# A nanobody against a plant short-chain dehydrogenase

The target was a short-chain dehydrogenase from a flowering plant, possibly a single domain of the enzyme. The binding site spanned helices, strands and loops, with a mixture of hydrophobic, polar and charged side chains.

Target sequence: MRGHNSMENQGKKVLLTSNGDEISINIAYHLAQRGCRLVLMGNEGQLRSAADKIKGSLSGVVSVEVVGLDMEEESEAVFDDAVEKARRVLGNLDAFVNCYSYEGELTD

Starting nanobody (VHH): QVQLVESGGGLVQAGGSLRLSCAASGRTFSSDIMGWFRQAPGKEREFVAVVLWSLDLTDYAHSVKGRFTISRDNAKNTVYLQMNSLKPEDTAVYYCAVLVSVRLGRSREYWGQGTQVTVSS

Computed backbone of the complex, before any changes:
Amino acid sequence: MRGHNSMENQGKKVLLTSNGDEISINIAYHLAQRGCRLVLMGNEGQLRSAADKIKGSLSGVVSVEVVGLDMEEESEAVFDDAVEKARRVLGNLDAFVNCYSYEGELTD
Amino acid sequence: QVQLVESGGGLVQAGGSLRLSCAASGRTFSSDIMGWFRQAPGKEREFVAVVLWSLDLTDYAHSVKGRFTISRDNAKNTVYLQMNSLKPEDTAVYYCAVLVSVRLGRSREYWGQGTQVTVSS
């Protein structure tokens, strides 16, 4: 017996990286609509604005928080610290969604 | 580098069905995110459907919910969009997109060339 996809993800704690573009924010919106608790990671001011719009667009209680990180930073330690901060905000982490579009050099 | 090739578009009467395919080459998918977008003449490109494998999440634009189904064949590196009960307003160029994870929470965005879907009344 299959219900709505929105009920299958309710309560999941999701970290989503974003550059604020339409693709990443649309995914965040739909995850929030399904009842996921989100942390958006990237440019803090930009993402707080996006989080406010998502919360304002959805009825009911939604959880969309922001953790700032310069996503062009190459230090694994700096990145790991930001992830740990997001993990503390959420309590645990069920999924990691990489939506920060990157135009730099690809590493094989 | 990832190359995406869409196929399955064409001309169909309202109420009909089409199945679009998006075949990926160059690399095996390392991203959890793939989707379909469309652009009608004179309009901005809009979201149609997305799948996040790690969450067993599929989601759809409100305008296509209940009529369109996204699915994947992992063995073929192919994503499908089954489009049923087509309407003239579904007329658009349909694009497949993938977000391929790189490192440190970043992804690379790849798009196909698009396939035309035309729904006559």

Residues are numbered sequentially along each chain, not by an antibody scheme. Every structure and outcome here was predicted by computation, and none came from an assay. Each variant carried one substitution in the nanobody and was compared with the current lead, the best design up to that point.

## 1. Histidine in place of Glu109

Glu109, in CDR3, lay close to the target's Asp21, pairing like charges. With histidine there, the variant ranked better and became the current lead. His109 hydrogen-bonded to the backbone of target Cys99 and rested against target Ser101, while the binder's Leu99 gained contact with target Ile23. Relief of repulsion and the new contacts probably both contributed.

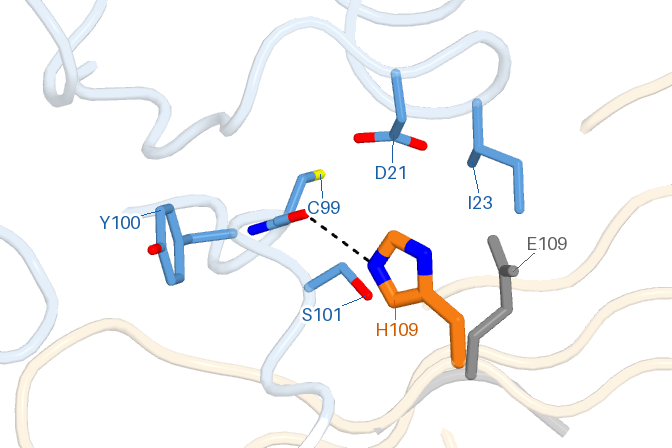
Histidine (orange) in place of Glu109 (gray), with target Asp21, Cys99 and Ser101 in blue. Here and below, any dashes link polar atoms that lie close in one sampled model; the text counts only contacts that most of the models share.

## 2. Aspartate in place of Leu55

Leu55, in CDR2, packed against Ala95 on a target strand. Predicted affinity decreased with aspartate, and the lead was unchanged. Asp55 found no stable partner, and the binder's Thr58 lost its backbone hydrogen bond to target Arg34. A carboxylate is costly to remove from water, and this nonpolar patch apparently offered nothing in return.

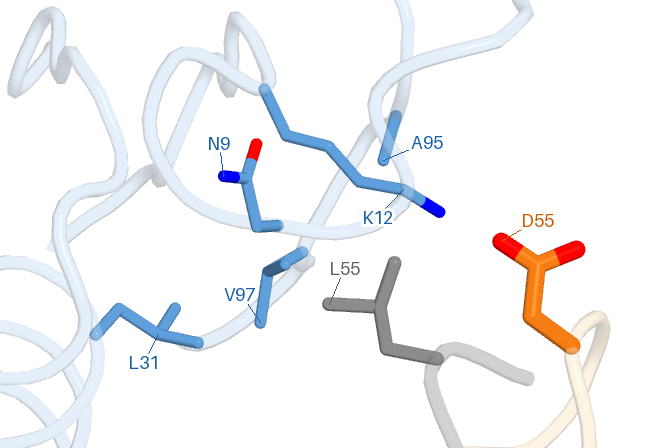
Aspartate in place of Leu55, with target Leu31, Ala95 and Val97.

## 3. Phenylalanine in place of Arg108

In the current lead, Arg108 of CDR3 only brushed the target's Tyr102, Glu105 and Leu106. The phenylalanine variant ranked far lower and was dropped. Its ring packed against Tyr102 and Leu106, but the binder lost the salt bridge from Arg103 to target Glu74 and the bond from His109 to target Cys99, although other hydrogen bonds formed. Added packing seemingly could not replace a flexible, positive side chain beside this acidic loop.

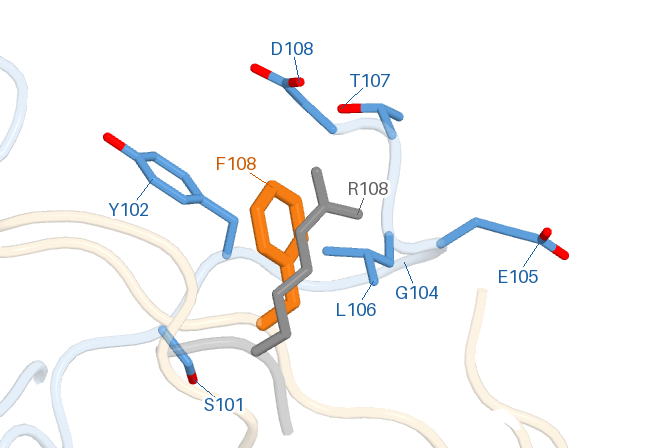
Phenylalanine in place of Arg108, with target Tyr102, Glu105 and Leu106.

## 4. Arginine in place of Leu104

Leu104, in CDR3, lay against the target's Glu74, Glu76 and Phe79. Arginine left the ranking about level, so leucine stayed. Arg104 kept that packing, formed salt bridges with both glutamates and hydrogen-bonded to the backbone of target Glu73. The cost of desolvating the charges may have cancelled the benefit of pairing them.

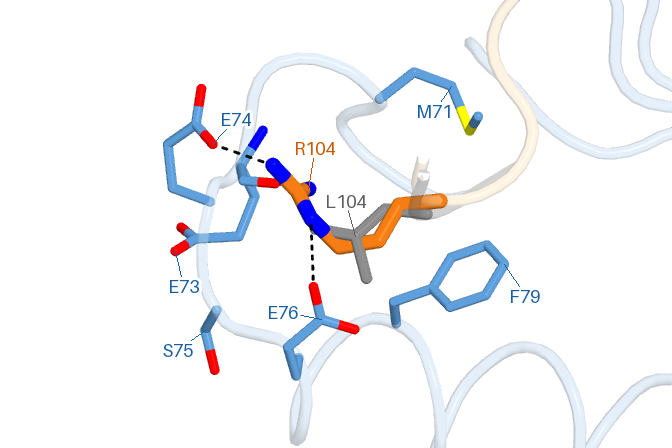
Arginine in place of Leu104, with target Glu73, Glu74, Glu76 and Phe79.

## 5. Leucine in place of Val102

Val102, in CDR3, made only glancing contact with the target's Asn98. Predicted affinity was essentially unchanged with leucine, which was not adopted. The longer side chain reached target Tyr102, and the binder's Ser107 gained packing against target Cys99. These additions were apparently too minor to matter.

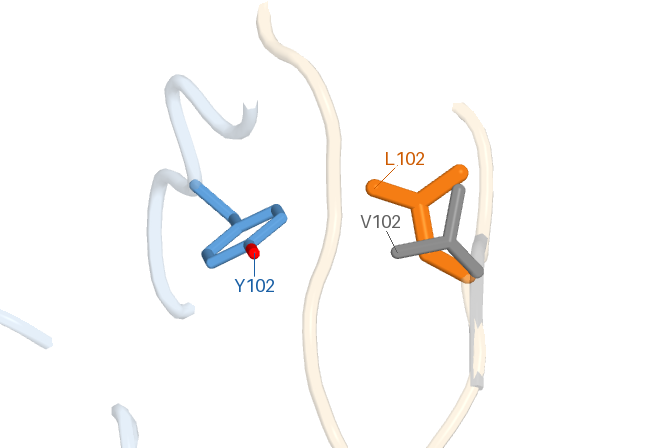
Leucine in place of Val102, with target Tyr102.

## 6. Serine in place of Asp59

Asp59, in CDR2, hydrogen-bonded to and packed against His30 on a target helix. The serine variant ranked alongside the current lead and did not replace it. Ser59 scarcely reached His30, which suggested that the aspartate's interactions had been worth little on balance.

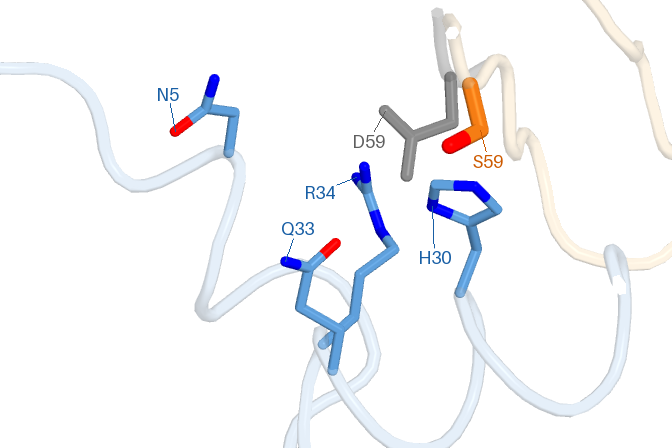
Serine in place of Asp59, with target His30 and Arg34.

## 7. Histidine in place of Val102

The lead still carried Val102, in faint contact with target Asn98. Histidine ranked neither higher nor lower, and valine was retained. His102 packed against target Leu106 and bonded to Asn98 through the backbone, while the binder's Ser101 lost its own hydrogen bond to Asn98. One bond had in effect replaced another, at a position that seemed tolerant of varied side chains.

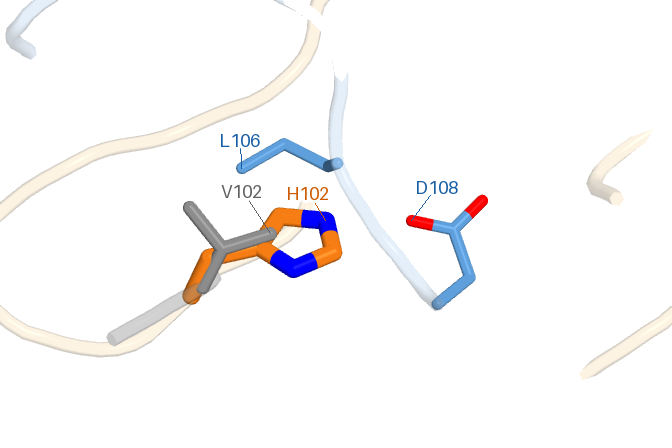
Histidine in place of Val102, with target Leu106 and Asp108.

## 8. Proline in place of Ser107

Ser107, in CDR3, hydrogen-bonded to the target's main chain at Asn98 and Tyr100, and its own backbone paired with that of target Tyr100 and Tyr102. Proline ranked far worse and was discarded. The complex could not be modelled with confidence, so no new contacts could be assigned. Proline lacks both a hydroxyl and an amide hydrogen and restricts the backbone, so it probably disrupted this strand-like pairing.

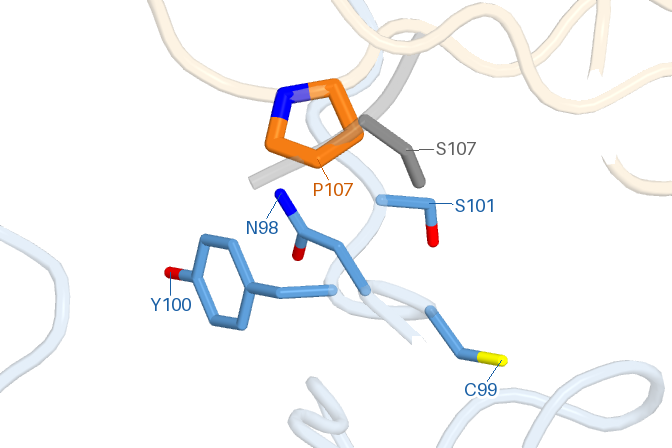
Proline in place of Ser107, with target Asn98, Cys99, Tyr100 and Ser101.

## 9. Threonine in place of Arg108

Arg108 lay loosely along the target's Tyr102, Glu105 and Leu106. With threonine, predicted affinity decreased, and the lead kept its arginine. Thr108 merely grazed Leu106, and the binder's framework Phe47 lost contact with target Asn26. Since both a small polar residue and a large aromatic one had fared worse, the missing charge or reach was a plausible common cause.

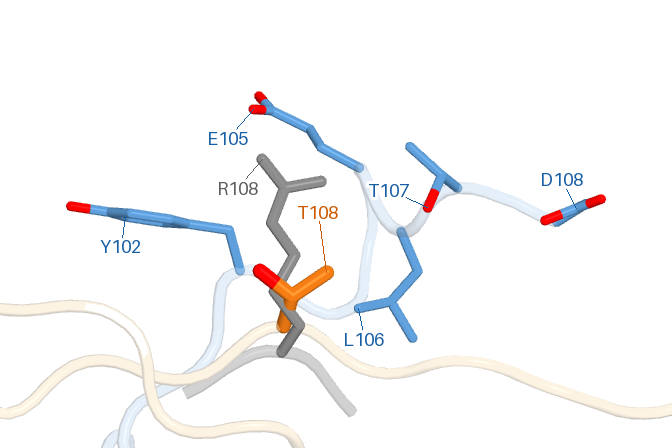
Threonine in place of Arg108, with target Tyr102, Glu105 and Leu106.

## 10. Glutamate in place of Leu104

Leu104 rested on the target's Phe79, Glu74 and Glu76. The glutamate variant ranked lower and was set aside. Glu104 held on to Phe79 but lost the other packing and came close to target Asp80. Repulsion was the likely reason, as this acidic region had accepted both a neutral and a positive side chain.

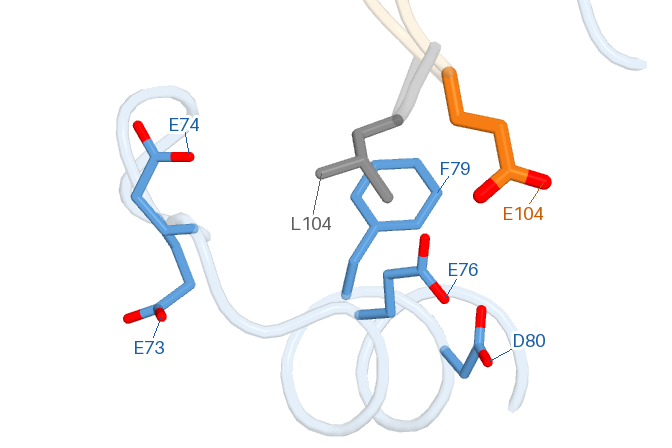
Glutamate in place of Leu104, with target Glu74, Glu76, Phe79 and Asp80.

## 11. Leucine in place of Asp59

Asp59 still had its hydrogen bond and packing with the target's His30. Predicted affinity increased with leucine, and this variant became the current lead. Leu59 spread across target His30, Leu31 and Arg34. Elsewhere, the binder's Arg108 regained a bond to the backbone of target Glu103, while Thr58 lost its bond to Arg34. Removing the charge with serine had made no difference, so the gain probably came from nonpolar coverage of the helix.

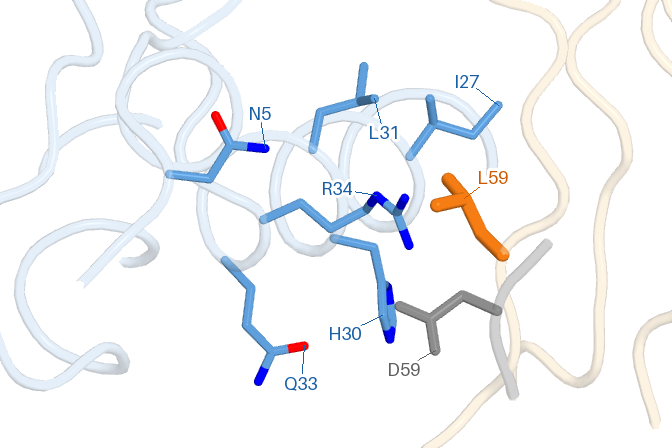
Leucine in place of Asp59, with target His30, Leu31 and Arg34.

## 12. Lysine in place of Arg108

In this lead, Arg108 hydrogen-bonded to the target backbone at Tyr102, Glu103 and Gly104, and packed against target Glu103 and Leu106. Lysine ranked about equally and was not carried forward. Lys108 retained only the Gly104 bond and the Leu106 packing. Set beside phenylalanine and threonine, this suggested that a long, positive side chain mattered more than arginine's particular hydrogen bonds.

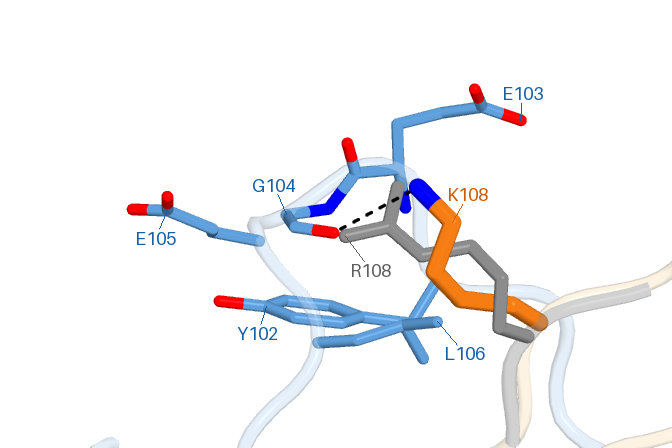
Lysine in place of Arg108, with target Tyr102, Glu103, Gly104 and Leu106.

## 13. Valine in place of Leu99

The binder's Leu99, in CDR3, packed against the target's Ile23 and Cys99. Valine ranked higher and was adopted into the lead. Val99 kept both partners, while the binder's Ile33 gained packing with target Ile27 and Cys99, and its Phe37 with target Asn26. Binder Ser101 and Ser107, however, lost hydrogen bonds to target Asn98. The shorter side chain may have let neighbouring nonpolar residues settle closer to the helix.

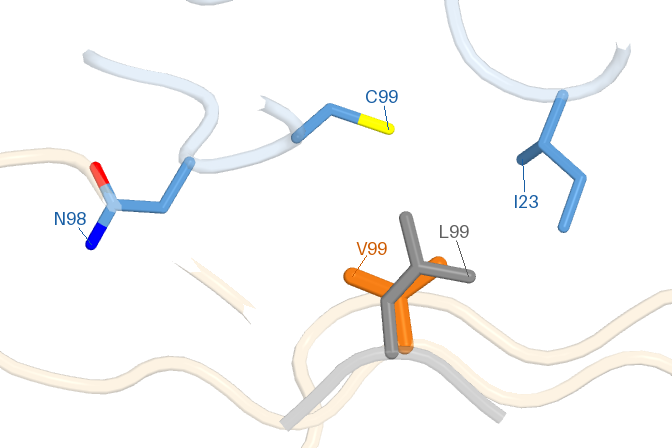
Valine in place of Leu99, with target Ile23, Asn98 and Cys99.

## 14. Asparagine in place of Arg103

Arg103, in CDR3, formed a salt bridge with the target's Glu74. Asparagine left predicted affinity much as it was, and arginine remained. Asn103 made only slight contact with target Asp108, and the binder's Leu104 and Arg106 also lost their interactions with Glu74. The contacts did not explain why these losses cost so little.

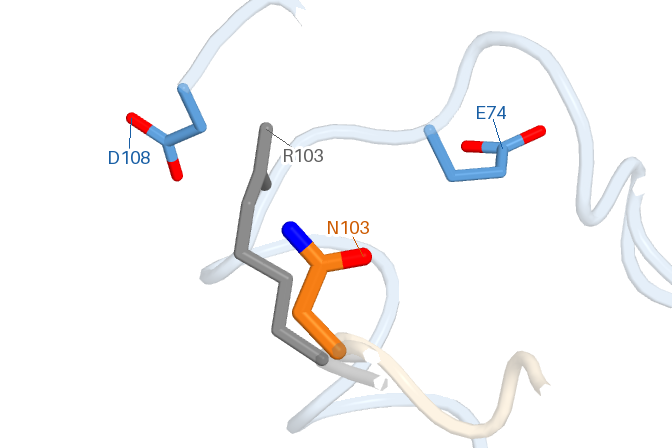
Asparagine in place of Arg103, with target Glu74 and Asp108.

## 15. Isoleucine in place of Ser107

Ser107 now packed against target Cys99, paired its backbone with target Tyr100 and Tyr102, and made a further hydrogen bond to the Tyr100 main chain. Isoleucine ranked far below the current lead and was rejected. Ile107 packed against target Asn98 and Tyr100 and kept the Tyr102 pairing, but the bonds to Tyr100 disappeared. The binder's Leu55 and Val99 also lost packing with target Val14 and Ile23, respectively. Like proline, this bulkier residue lacked a hydroxyl and probably fitted poorly against the target's backbone.

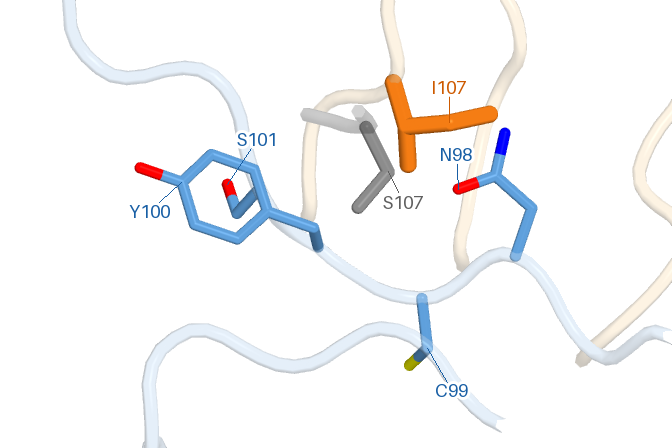
Isoleucine in place of Ser107, with target Asn98, Cys99 and Tyr100.

## 16. Aspartate in place of Leu57

Leu57, in CDR2, made marginal contact with the target's Leu31 and Arg34. The ranking held steady with aspartate, and leucine was kept. Asp57 formed a salt bridge with Arg34; elsewhere, the binder's Arg103 paired with target Glu76 and its Val102 lost contact with target Leu106. Unlike at position 55, aspartate had little packing to lose and a positive partner nearby, which probably explained why it was tolerated.

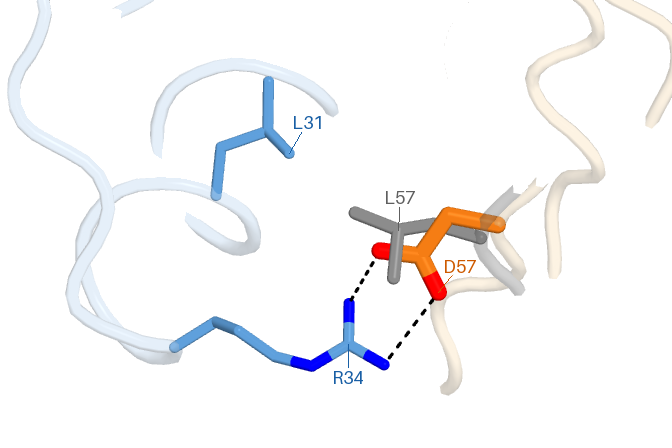
Aspartate in place of Leu57, with target Leu31 and Arg34.

## What the target favored

The best design combined histidine in place of Glu109, leucine in place of Asp59 and valine in place of Leu99. It ranked far better than the starting nanobody, and its interface was predicted with confidence.

Final sequence: QVQLVESGGGLVQAGGSLRLSCAASGRTFSSDIMGWFRQAPGKEREFVAVVLWSLDLTLYAHSVKGRFTISRDNAKNTVYLQMNSLKPEDTAVYYCAVVVSVRLGRSRHYWGQGTQVTVSS

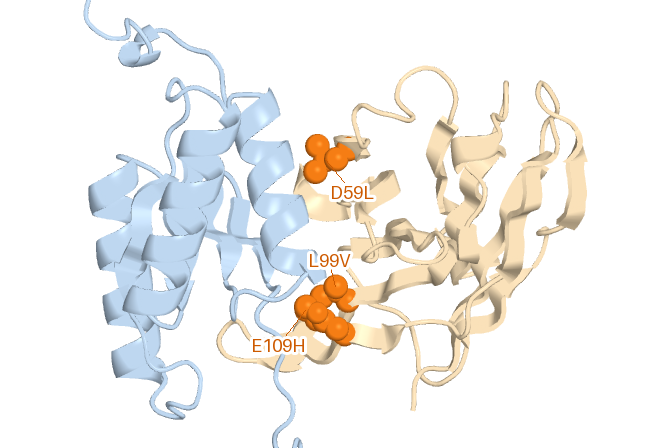
The final complex, with the target pale blue, the binder pale orange and the substituted side chains as orange spheres.

The predictions favored nonpolar coverage of the target helix bearing Ile23, Ile27, His30 and Leu31. On the binder, this meant a compact valine at 99 and leucine at 59, supported by Ile33, Phe37, Phe47, Val50 and Leu52, which were not varied. Leu55 supplied nonpolar contact with target Val14 and Ala95.

Along the target loop from Cys99 to Leu106, the predictions favored a small serine at binder position 107, with its backbone free to pair, followed by arginine or lysine at 108 and histidine at 109. Position 104, facing target Phe79 and its acidic neighbours, accepted leucine or arginine. Binder positions 57, 102 and 103 tolerated the replacements tried, and added salt bridges brought no clear predicted gain.

The choices to avoid, according to these predictions, were acidic residues at binder positions 55, 104 and 109, uncharged replacements such as phenylalanine or threonine at 108, and proline or a bulky branched side chain at 107.